# Mutational analysis of a minibinder against Cu-Zn superoxide dismutase

The target was superoxide dismutase [Cu-Zn] from Dikarya.

Target sequence: MVKAVTVLRGDAKVSGTVIFEQASEGAPTTITYDITGNDANAKRGFHIHTFGDNTNGCTSAGPHFNPFGKTHGAPSDEARHVGDLGNIETDAQGNAKGTITDSLVQLIGPNSVIGRTVVVHAGTDDLGKGDNEESLKTGNAGPRPACGVIGISS

Starting binder sequence: LFFLILRLKRRRIRRQYRRFLKVDRQEMRRVIQQIRDDPDGKGPDADAKKQKKIKAVKKAYQQDEKQVKRQMQQQMRQFARRLARRFAALAAA

Structure prediction before any mutation:
């Protein structure tokens, strides 16, 4: 069992925690998020970015973590980045709580996401189905109001 | 002093953008190579389909690089506003 955690911070209002748990190498990773301060009834891109570097806010975290050289997609797509976790959905109070189980996100091994950055975007991820070429890289999810580096947890 | 601080921040943001571009272009090359190496692209139009996807990938990276640049410019403007408020507060004290 390996556990990792990030605290999302950034421009003022969006914040929260994301907890990662993996039983053993190759096992699915359980991702539990509790994020507040978003707009009500919204969908927001939720991605793991390559670098644990927020020396220039969330932009220094770089692109979606993509060790296998794929185009952007939904979590259920064969063609996706490892970091492509789709959208979180906010309630009427602007809160998003939930759990994702994902087989590509790993805490153990050469493609571990420990030390990388979770980003909650200001826009909606089109899941690779948008009408422009940028959909293949970013899903048109837009700015990065909150992010956090993924650290080892007890 | 105010304009010196802004100049130093702008230089740092430009340096960070150049680092982003370097990584981004290495990733783009890997994505393109995977498309070229795909054995399932063996139909009558396989080479044309691969070239069309490669063009779309290149354009996606270009569009995102422009958006990241705009985001860094917005961060610079926010920094400048915060710095101006600090200087105004010091002058009022």
């Amino acid at each position: 069992m390996v556990k990792a955690v990030t605290v999302l911070r950034g421009d003022a209002k969006v914040s929260g925690t994301v907890i990662f748990e993996q039983a053993s190498e190759g096992a699915p990773t359980t991702i539990t998020y509790d994020i507040t301060g978003n707009d009500a009834n919204a969908k927001r891109g939720f991605h793991i970015h390559t670098f644990g570097d927020n020396t220039n806010g969330c932009t220094s975290a770089g692109p979606h973590f993509n060790p296998f050289g794929k185009t952007h997609g939904a979590p259920s797509d064969e063609a996706r980045h490892v970091g492509d976790l789709g959208n979180i959905e906010t309630d009427a109070q602007g809160n998003a709580k939930g759990t994702i189980t994902d087989s590509l996100v790993q805490l153990i091994g050469p493609n571990s996401v420990i030390g990388r950055t979770v980003v909650v975007h200001a826009g909606t991820d089109d899941l690779g189905k948008g009408d422009n070429e940028e959909s293949l890289k970013t899903g048109n999810a837009g700015p990065r109001p909150a992010c956090g580096v993924i650290g080892i947890s007890s | 002093l105010f304009f010196l601080i802004l100049r130093l921040k702008r230089r740092r943001i430009r340096r960070q953008y150049r680092r982003f571009l370097k990584v981004d272009r290495q990733e783009m090359r890997r994505v393109i190579q995977q498309i070229r190496d795909d054995p399932d692209g063996k139909g009558p139009d396989a080479d044309a389909k691969k070239q069309k996807k490669i063009k779309a990938v290149k354009k996606a990276y270009q569009q995102d690089e422009k958006q990241v640049k705009r985001q860094m410019q917005q961060q610079m403007r926010q920094f400048a506003r915060r710095l101006a408020r600090r200087f105004a507060a010091l002058a009022a004290a």

All structures and binding effects described here were predicted by computation, not measured in the laboratory.

## 1. K53M

Lys53, on binder helix 2, had no steady contact with the target. Grafting K53M onto the starting design loosened its predicted grip. The variant could not be placed reliably on the target, so no contact explained the loss, and the starting sequence remained the working design.

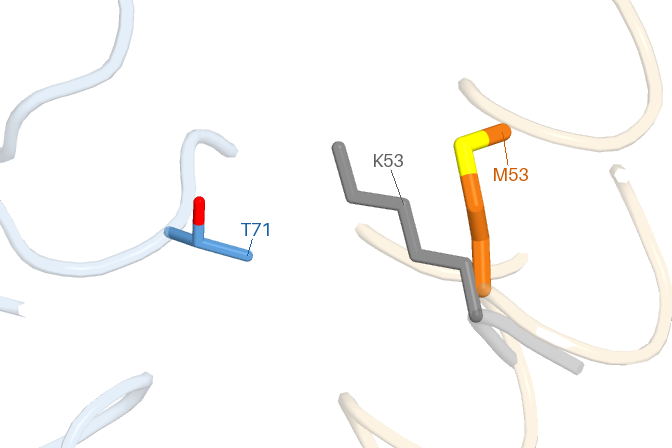
K53M overlaid on the earlier pose near target Thr71, with the old side chain in gray, the new one in orange and target residues in blue. Here and below, any dashes link polar atoms that lie close in one sampled model; the text follows the consensus of the predictions, so the two can differ.

## 2. Y61N

Tyr61, on binder helix 2, rested against target Lys137. The Y61N variant was predicted to lose affinity and was set aside. Its binding mode was uncertain, but a short, polar asparagine probably could not replace an aromatic ring against the lysine's hydrocarbon stem.

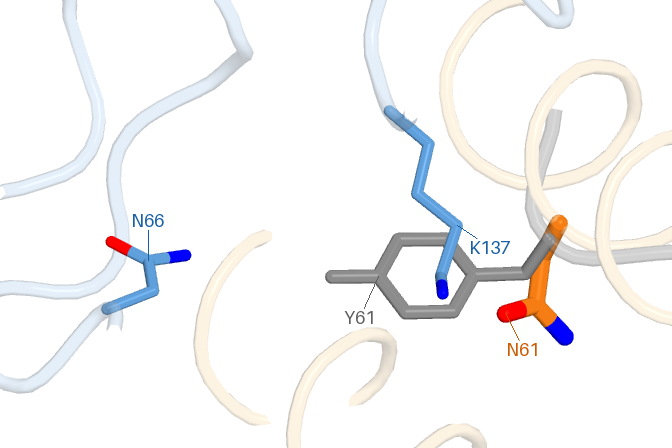
Y61N overlaid on the earlier pose, with target Asn66 and Lys137.

## 3. D24W

Asp24, on binder helix 1, formed a salt bridge with target Lys137. As a result of D24W, computed affinity decreased, and aspartate was retained. No dependable model of the complex emerged. Removing the lysine's charge partner was a likely cause, perhaps compounded by the bulk of tryptophan.

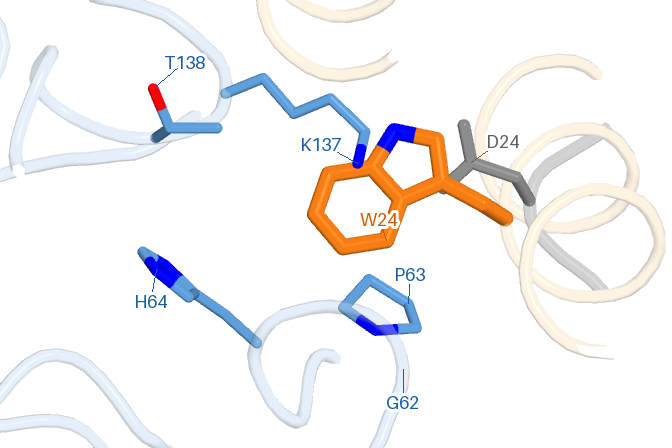
D24W overlaid on the earlier pose, with target Pro63, His64 and Lys137.

## 4. V57I/D64N

On binder helix 2, Val57 grazed target Thr71 and Leu136. Binder Asp64 lay against target Lys137 and Thr138, forming a salt bridge with the lysine while sitting near the like-charged Glu134. Within the binder, the V57I/D64N change decreased predicted affinity, and neither mutation was kept. The bound geometry was unresolved. Losing the salt bridge may have outweighed any relief of repulsion, although neither mutation was tested alone.

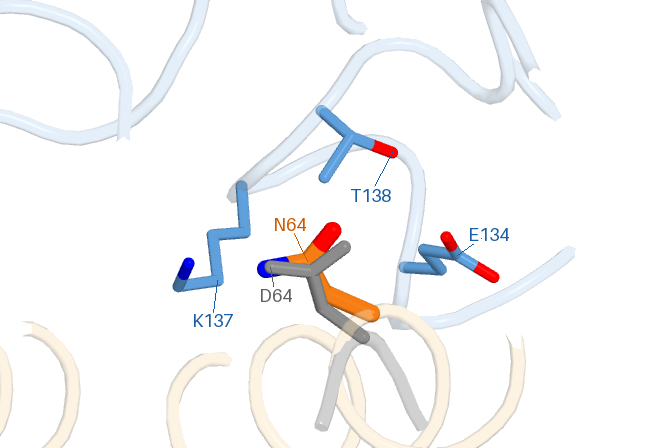
D64N overlaid on the earlier pose, with target Glu134, Lys137 and Thr138.

## 5. Q71E

Gln71, on binder helix 2, made only glancing contact with target Thr59, Gly142 and Pro143. Grafting Q71E onto the working design improved its modelled grip, and the mutation was carried forward. Glu71 still only brushed target Thr59 and Pro143, while binder Arg19 lost its salt bridge to target Asp53. These contacts did not explain the gain, though longer-range attraction to target Arg144 may have contributed.

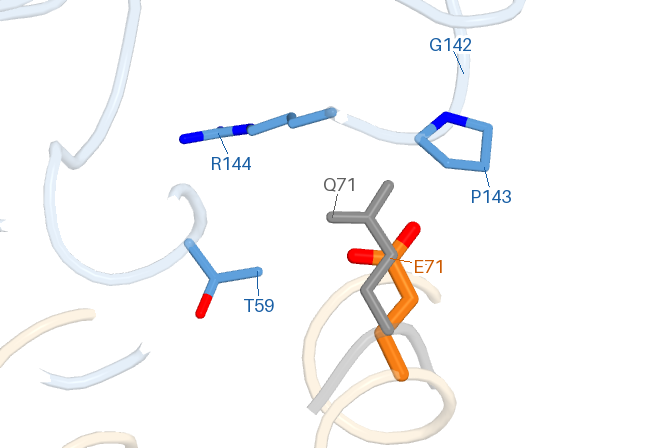
Q71E with target Thr59, Gly142, Pro143 and Arg144.

## 6. A60M

Ala60, on binder helix 2, sat against Glu133 in a target helix. The A60M variant was predicted to lose substantial affinity and was discarded. Its contacts could not be assigned with confidence. The alanine methyl plausibly occupied a space too tight for methionine.

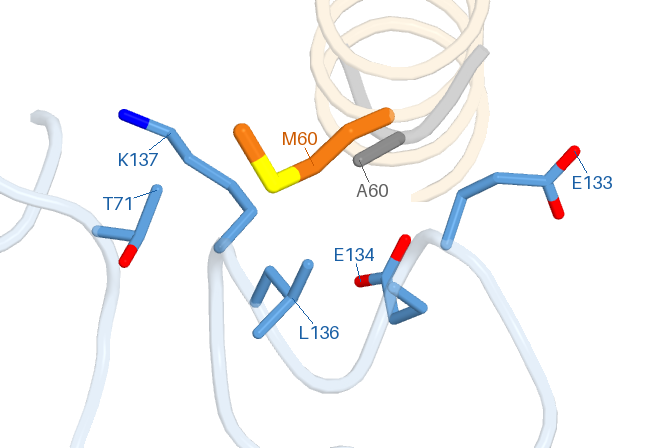
A60M with target Thr71, Glu133, Leu136 and Lys137.

## 7. A60Y

Binder Ala60, still resting on target Glu133, was next replaced by tyrosine. As a result of A60Y, predicted affinity fell sharply, and alanine stayed. Again there was no reliable bound structure. That both a flexible chain and a rigid ring fared poorly suggested that size was the problem.

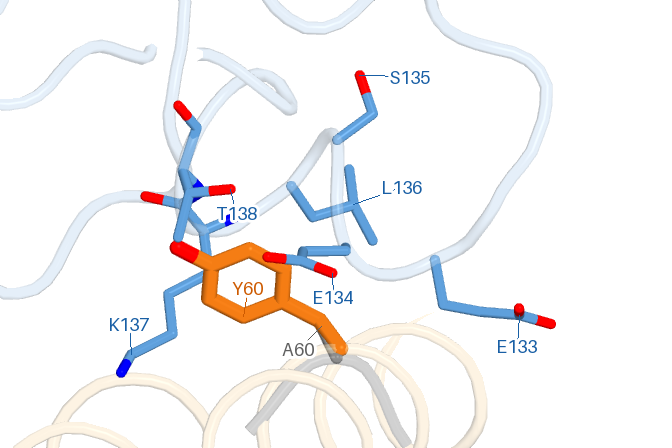
A60Y overlaid on the earlier pose, with target Glu133 through Thr138.

## 8. R12Q

Arg12, on binder helix 1, had initially hydrogen-bonded to the backbone of target Thr55 but only skimmed that loop residue in the working design. The R12Q change greatly increased computed affinity and was adopted alongside Q71E. Gln12 formed a hydrogen bond with target Thr55, perhaps because its shorter, neutral side chain suited the distance better. Farther along the helix, binder Val31 gained contact with target Lys70, and binder Gln34 hydrogen-bonded to the backbone of target Gly69.

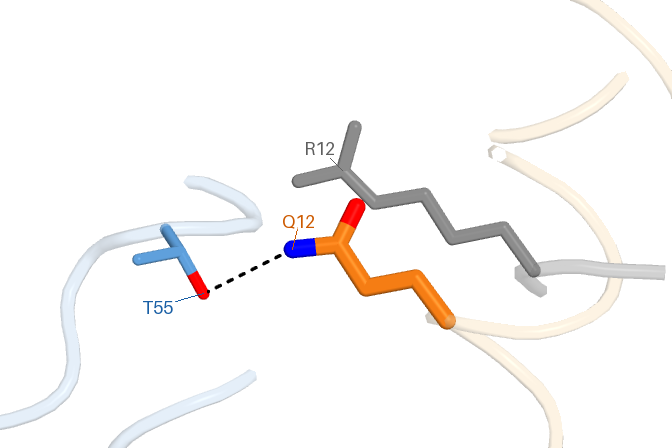
R12Q with target Thr55.

## 9. I13L

Ile13, on binder helix 1, lightly touched target Asn56. Grafting I13L onto the working design loosened its predicted grip, so isoleucine was retained. Leu13 settled more fully against Asn56, but the hydrogen bond from binder Gln34 to target Gly69 disappeared. Moving the side-chain branch may have shifted how the helix sat.

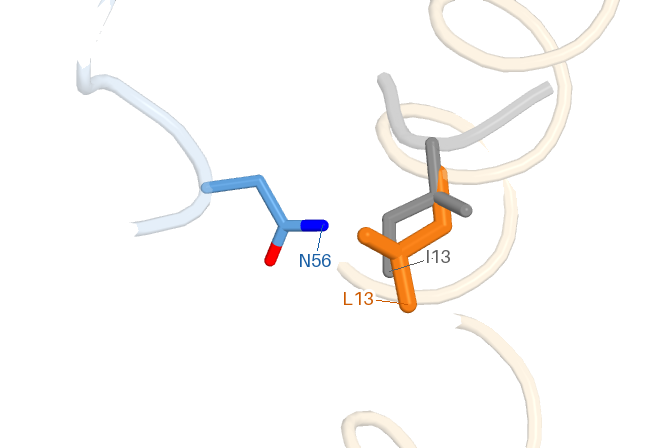
I13L with target Asn56.

## 10. D24N

Binder Asp24, the salt-bridge partner of target Lys137, was replaced by its neutral amide counterpart. The D24N variant was predicted to lose a great deal of affinity and was not kept. Asn24 offered the lysine only a hydrogen bond, and binder Gln34 lost its bond to target Gly69. Because the side chain scarcely changed size, this result, together with D24W, pointed to a need for negative charge.

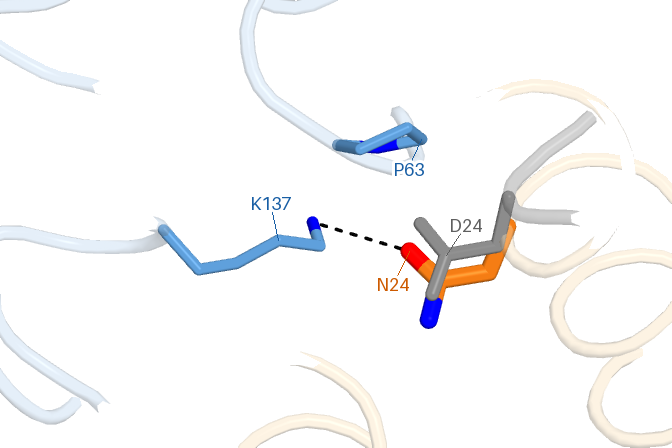
D24N with target Pro63 and Lys137.

## 11. A56I

Ala56, on binder helix 2, made marginal contact with target Glu133 and Leu136. As a result of A56I, modelled affinity dropped steeply, and the mutation was rejected. Ile56 pressed against Glu133, while binder Gln16 and Val23 gained contacts with target Ser60 and Pro63, respectively. The added contacts did not account for the loss. As at binder position 60, one turn away, extra bulk may have been hard to accommodate.

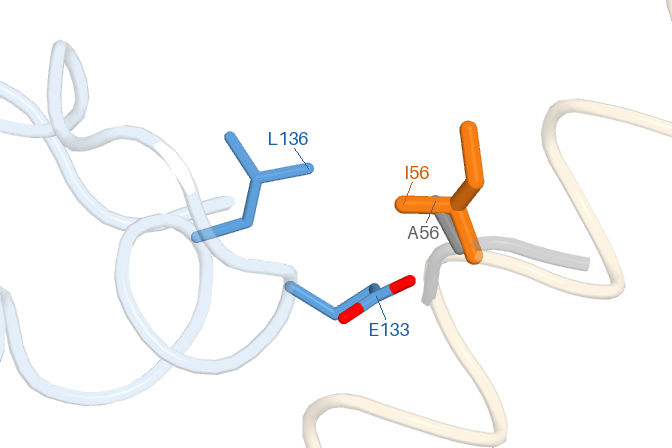
A56I with target Glu133 and Leu136.

## 12. V23R

Val23, on binder helix 1, lay against Phe51 in a target loop. The V23R change greatly decreased predicted affinity, and valine was kept. Arg23 still contacted Phe51, but binder Gln12 and Gln34 lost their respective hydrogen bonds to target Thr55 and Gly69. A long, charged side chain at this nonpolar contact probably disturbed the seating of the helix on both sides.

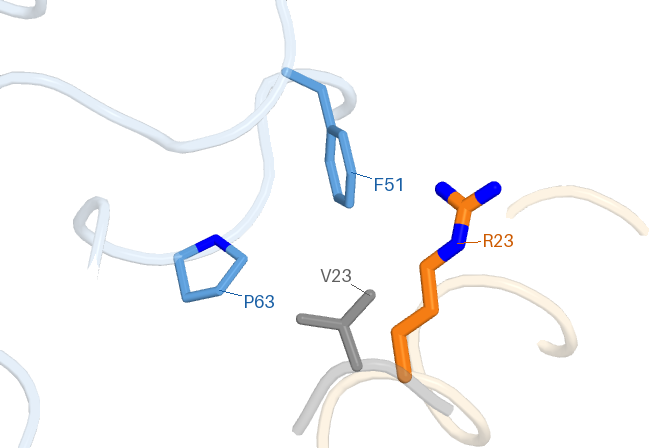
V23R with target Phe51 and Pro63.

## 13. E71L

Binder Glu71 now touched only target Thr59, and only lightly. Grafting E71L onto the working design severely loosened its computed grip, so glutamate remained. No trustworthy pose was obtained. The advantage of glutamate over both glutamine and leucine suggested that charge mattered here more than direct contact.

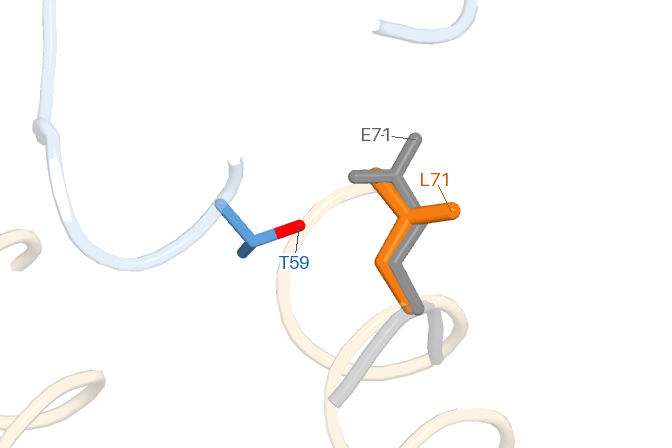
E71L overlaid on the earlier pose, with target Thr59.

## 14. A60H

Histidine was introduced where binder Ala60 met target Glu133. The A60H variant was predicted to suffer a large loss of affinity and was dropped. Like the methionine and tyrosine variants, it had no well-defined placement, supporting the inference that the binder and target helices left little room here.

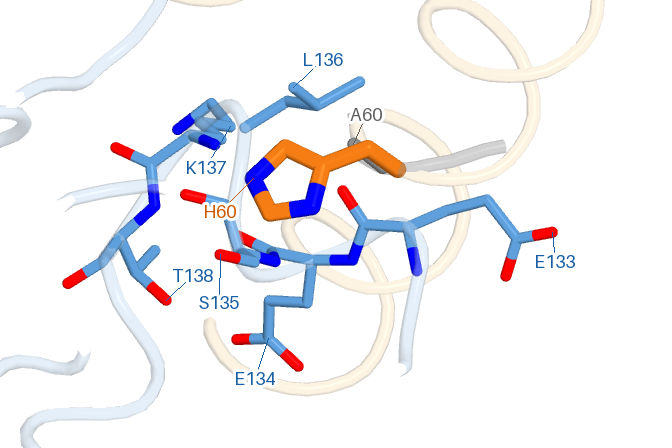
A60H overlaid on the earlier pose, with target Glu133 through Thr138.

## 15. F20Y/E27S

On binder helix 1, Phe20 covered target Gly62 and Pro63, while Glu27 lay against target Asn66 and hydrogen-bonded to it. As a result of F20Y/E27S, predicted affinity increased, and both mutations entered the working design. Tyr20 preserved the ring's contacts, whereas Ser27 only grazed target Asn66 and Gly69. Binder Gln16 gained contact with target Ser60, and binder Val23 with target Pro63. The helix may have settled more snugly, but the same two contacts had appeared with A56I, and neither mutation could be credited separately.

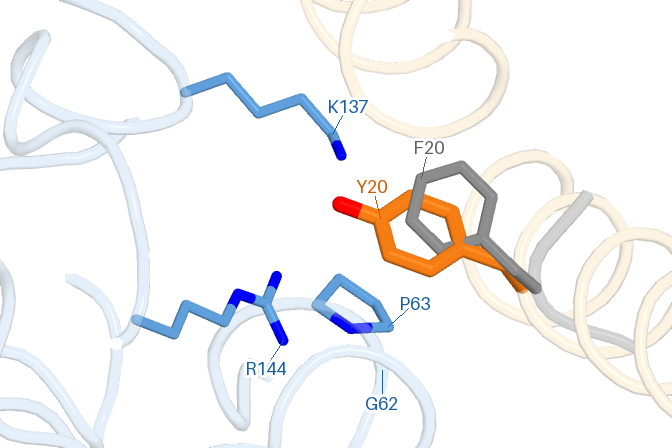
F20Y with target Gly62, Pro63, Lys137 and Arg144.

## 16. Q75Y

Gln75, on binder helix 2, hydrogen-bonded to target Asn56 and Thr59. The Q75Y change decreased modelled affinity and was not adopted. Tyr75 lay against target Asn56 and Gly57 without either bond. Binder Lys9, Gln16 and Tyr20 gained hydrogen bonds to target Asn56, Asp53 and Lys137, respectively, while Gln16 lost contact with target Ser60. The new interactions apparently did not compensate for the glutamine's polar fit.

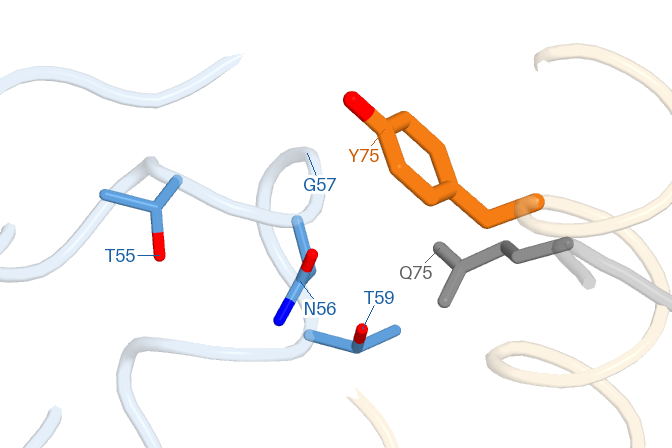
Q75Y with target Thr55, Asn56, Gly57 and Thr59.

## 17. I13L

I13L was tested again with F20Y/E27S present and binder Ile13 still brushing target Asn56. Grafting it onto the working design greatly loosened the predicted grip, and isoleucine was kept. This time Leu13 hardly touched Asn56. Binder Gln16 lost contact with target Ser60 but engaged Asn56, including by a hydrogen bond, and binder Tyr20 bonded to target Lys137. Binder Gln12 lost its bond to target Thr55, and binder Val31 its contact with target Lys70. In both backgrounds, leucine seemed to unsettle interactions elsewhere along helix 1.

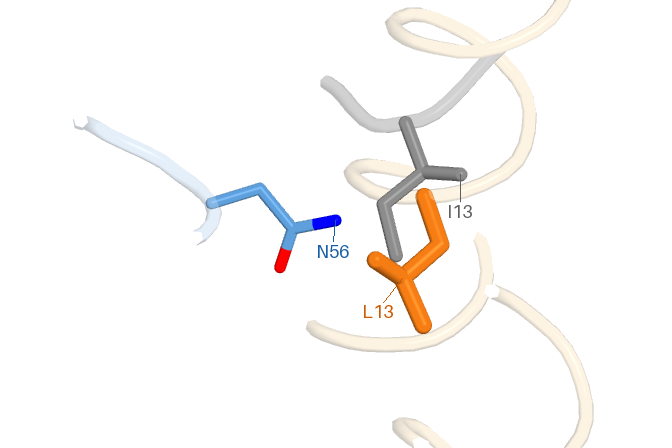
I13L beside target Asn56.

## Final design and preferences of the target

The best design carried R12Q/F20Y/E27S/Q71E. It was predicted to bind far better than the starting design, and its interface was modelled with confidence.

Final binder sequence: LFFLILRLKRRQIRRQYRRYLKVDRQSMRRVIQQIRDDPDGKGPDADAKKQKKIKAVKKAYQQDEKQVKREMQQQMRQFARRLARRFAALAAA

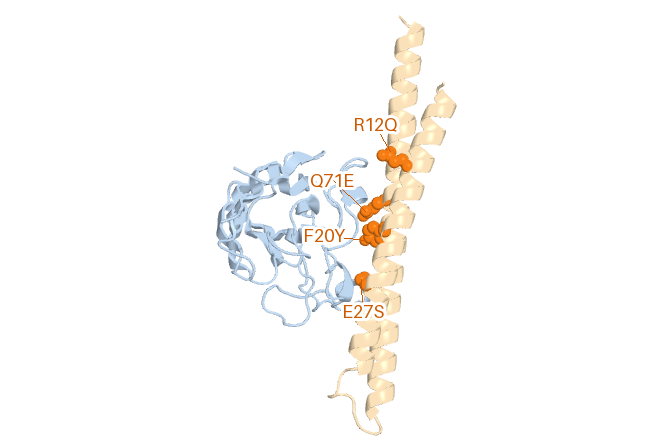
The final complex, with the target in pale blue, the binder in pale orange and the side chains changed by R12Q/F20Y/E27S/Q71E as orange spheres.

The predictions favored a binder that surrounded target Lys137 with a negative charge at position 24, an aromatic ring at 61 and probably a second carboxylate at 64. Against target Phe51, Gly62 and Pro63, they favored a compact nonpolar residue at binder position 23 beside a ring at 20, although tyrosine there was tested only together with Ser27.

Glutamines suited the target's polar groups: binder Gln12 and Gln16 bonded to target Thr55, Gln75 to target Asn56 and Thr59, and Gln34 to the target loop from Phe68 to Lys70. Of these binder positions, only 12 and 75 were varied. Glutamate was preferred at binder position 71 despite its scant contact.

The predictions disfavored enlarging binder Ala56 or Ala60 opposite target Glu133, neutralizing binder Asp24 or Glu71, and placing leucine at 13, arginine at 23, methionine at 53 or tyrosine at 75. Added contact alone was a poor guide to predicted affinity.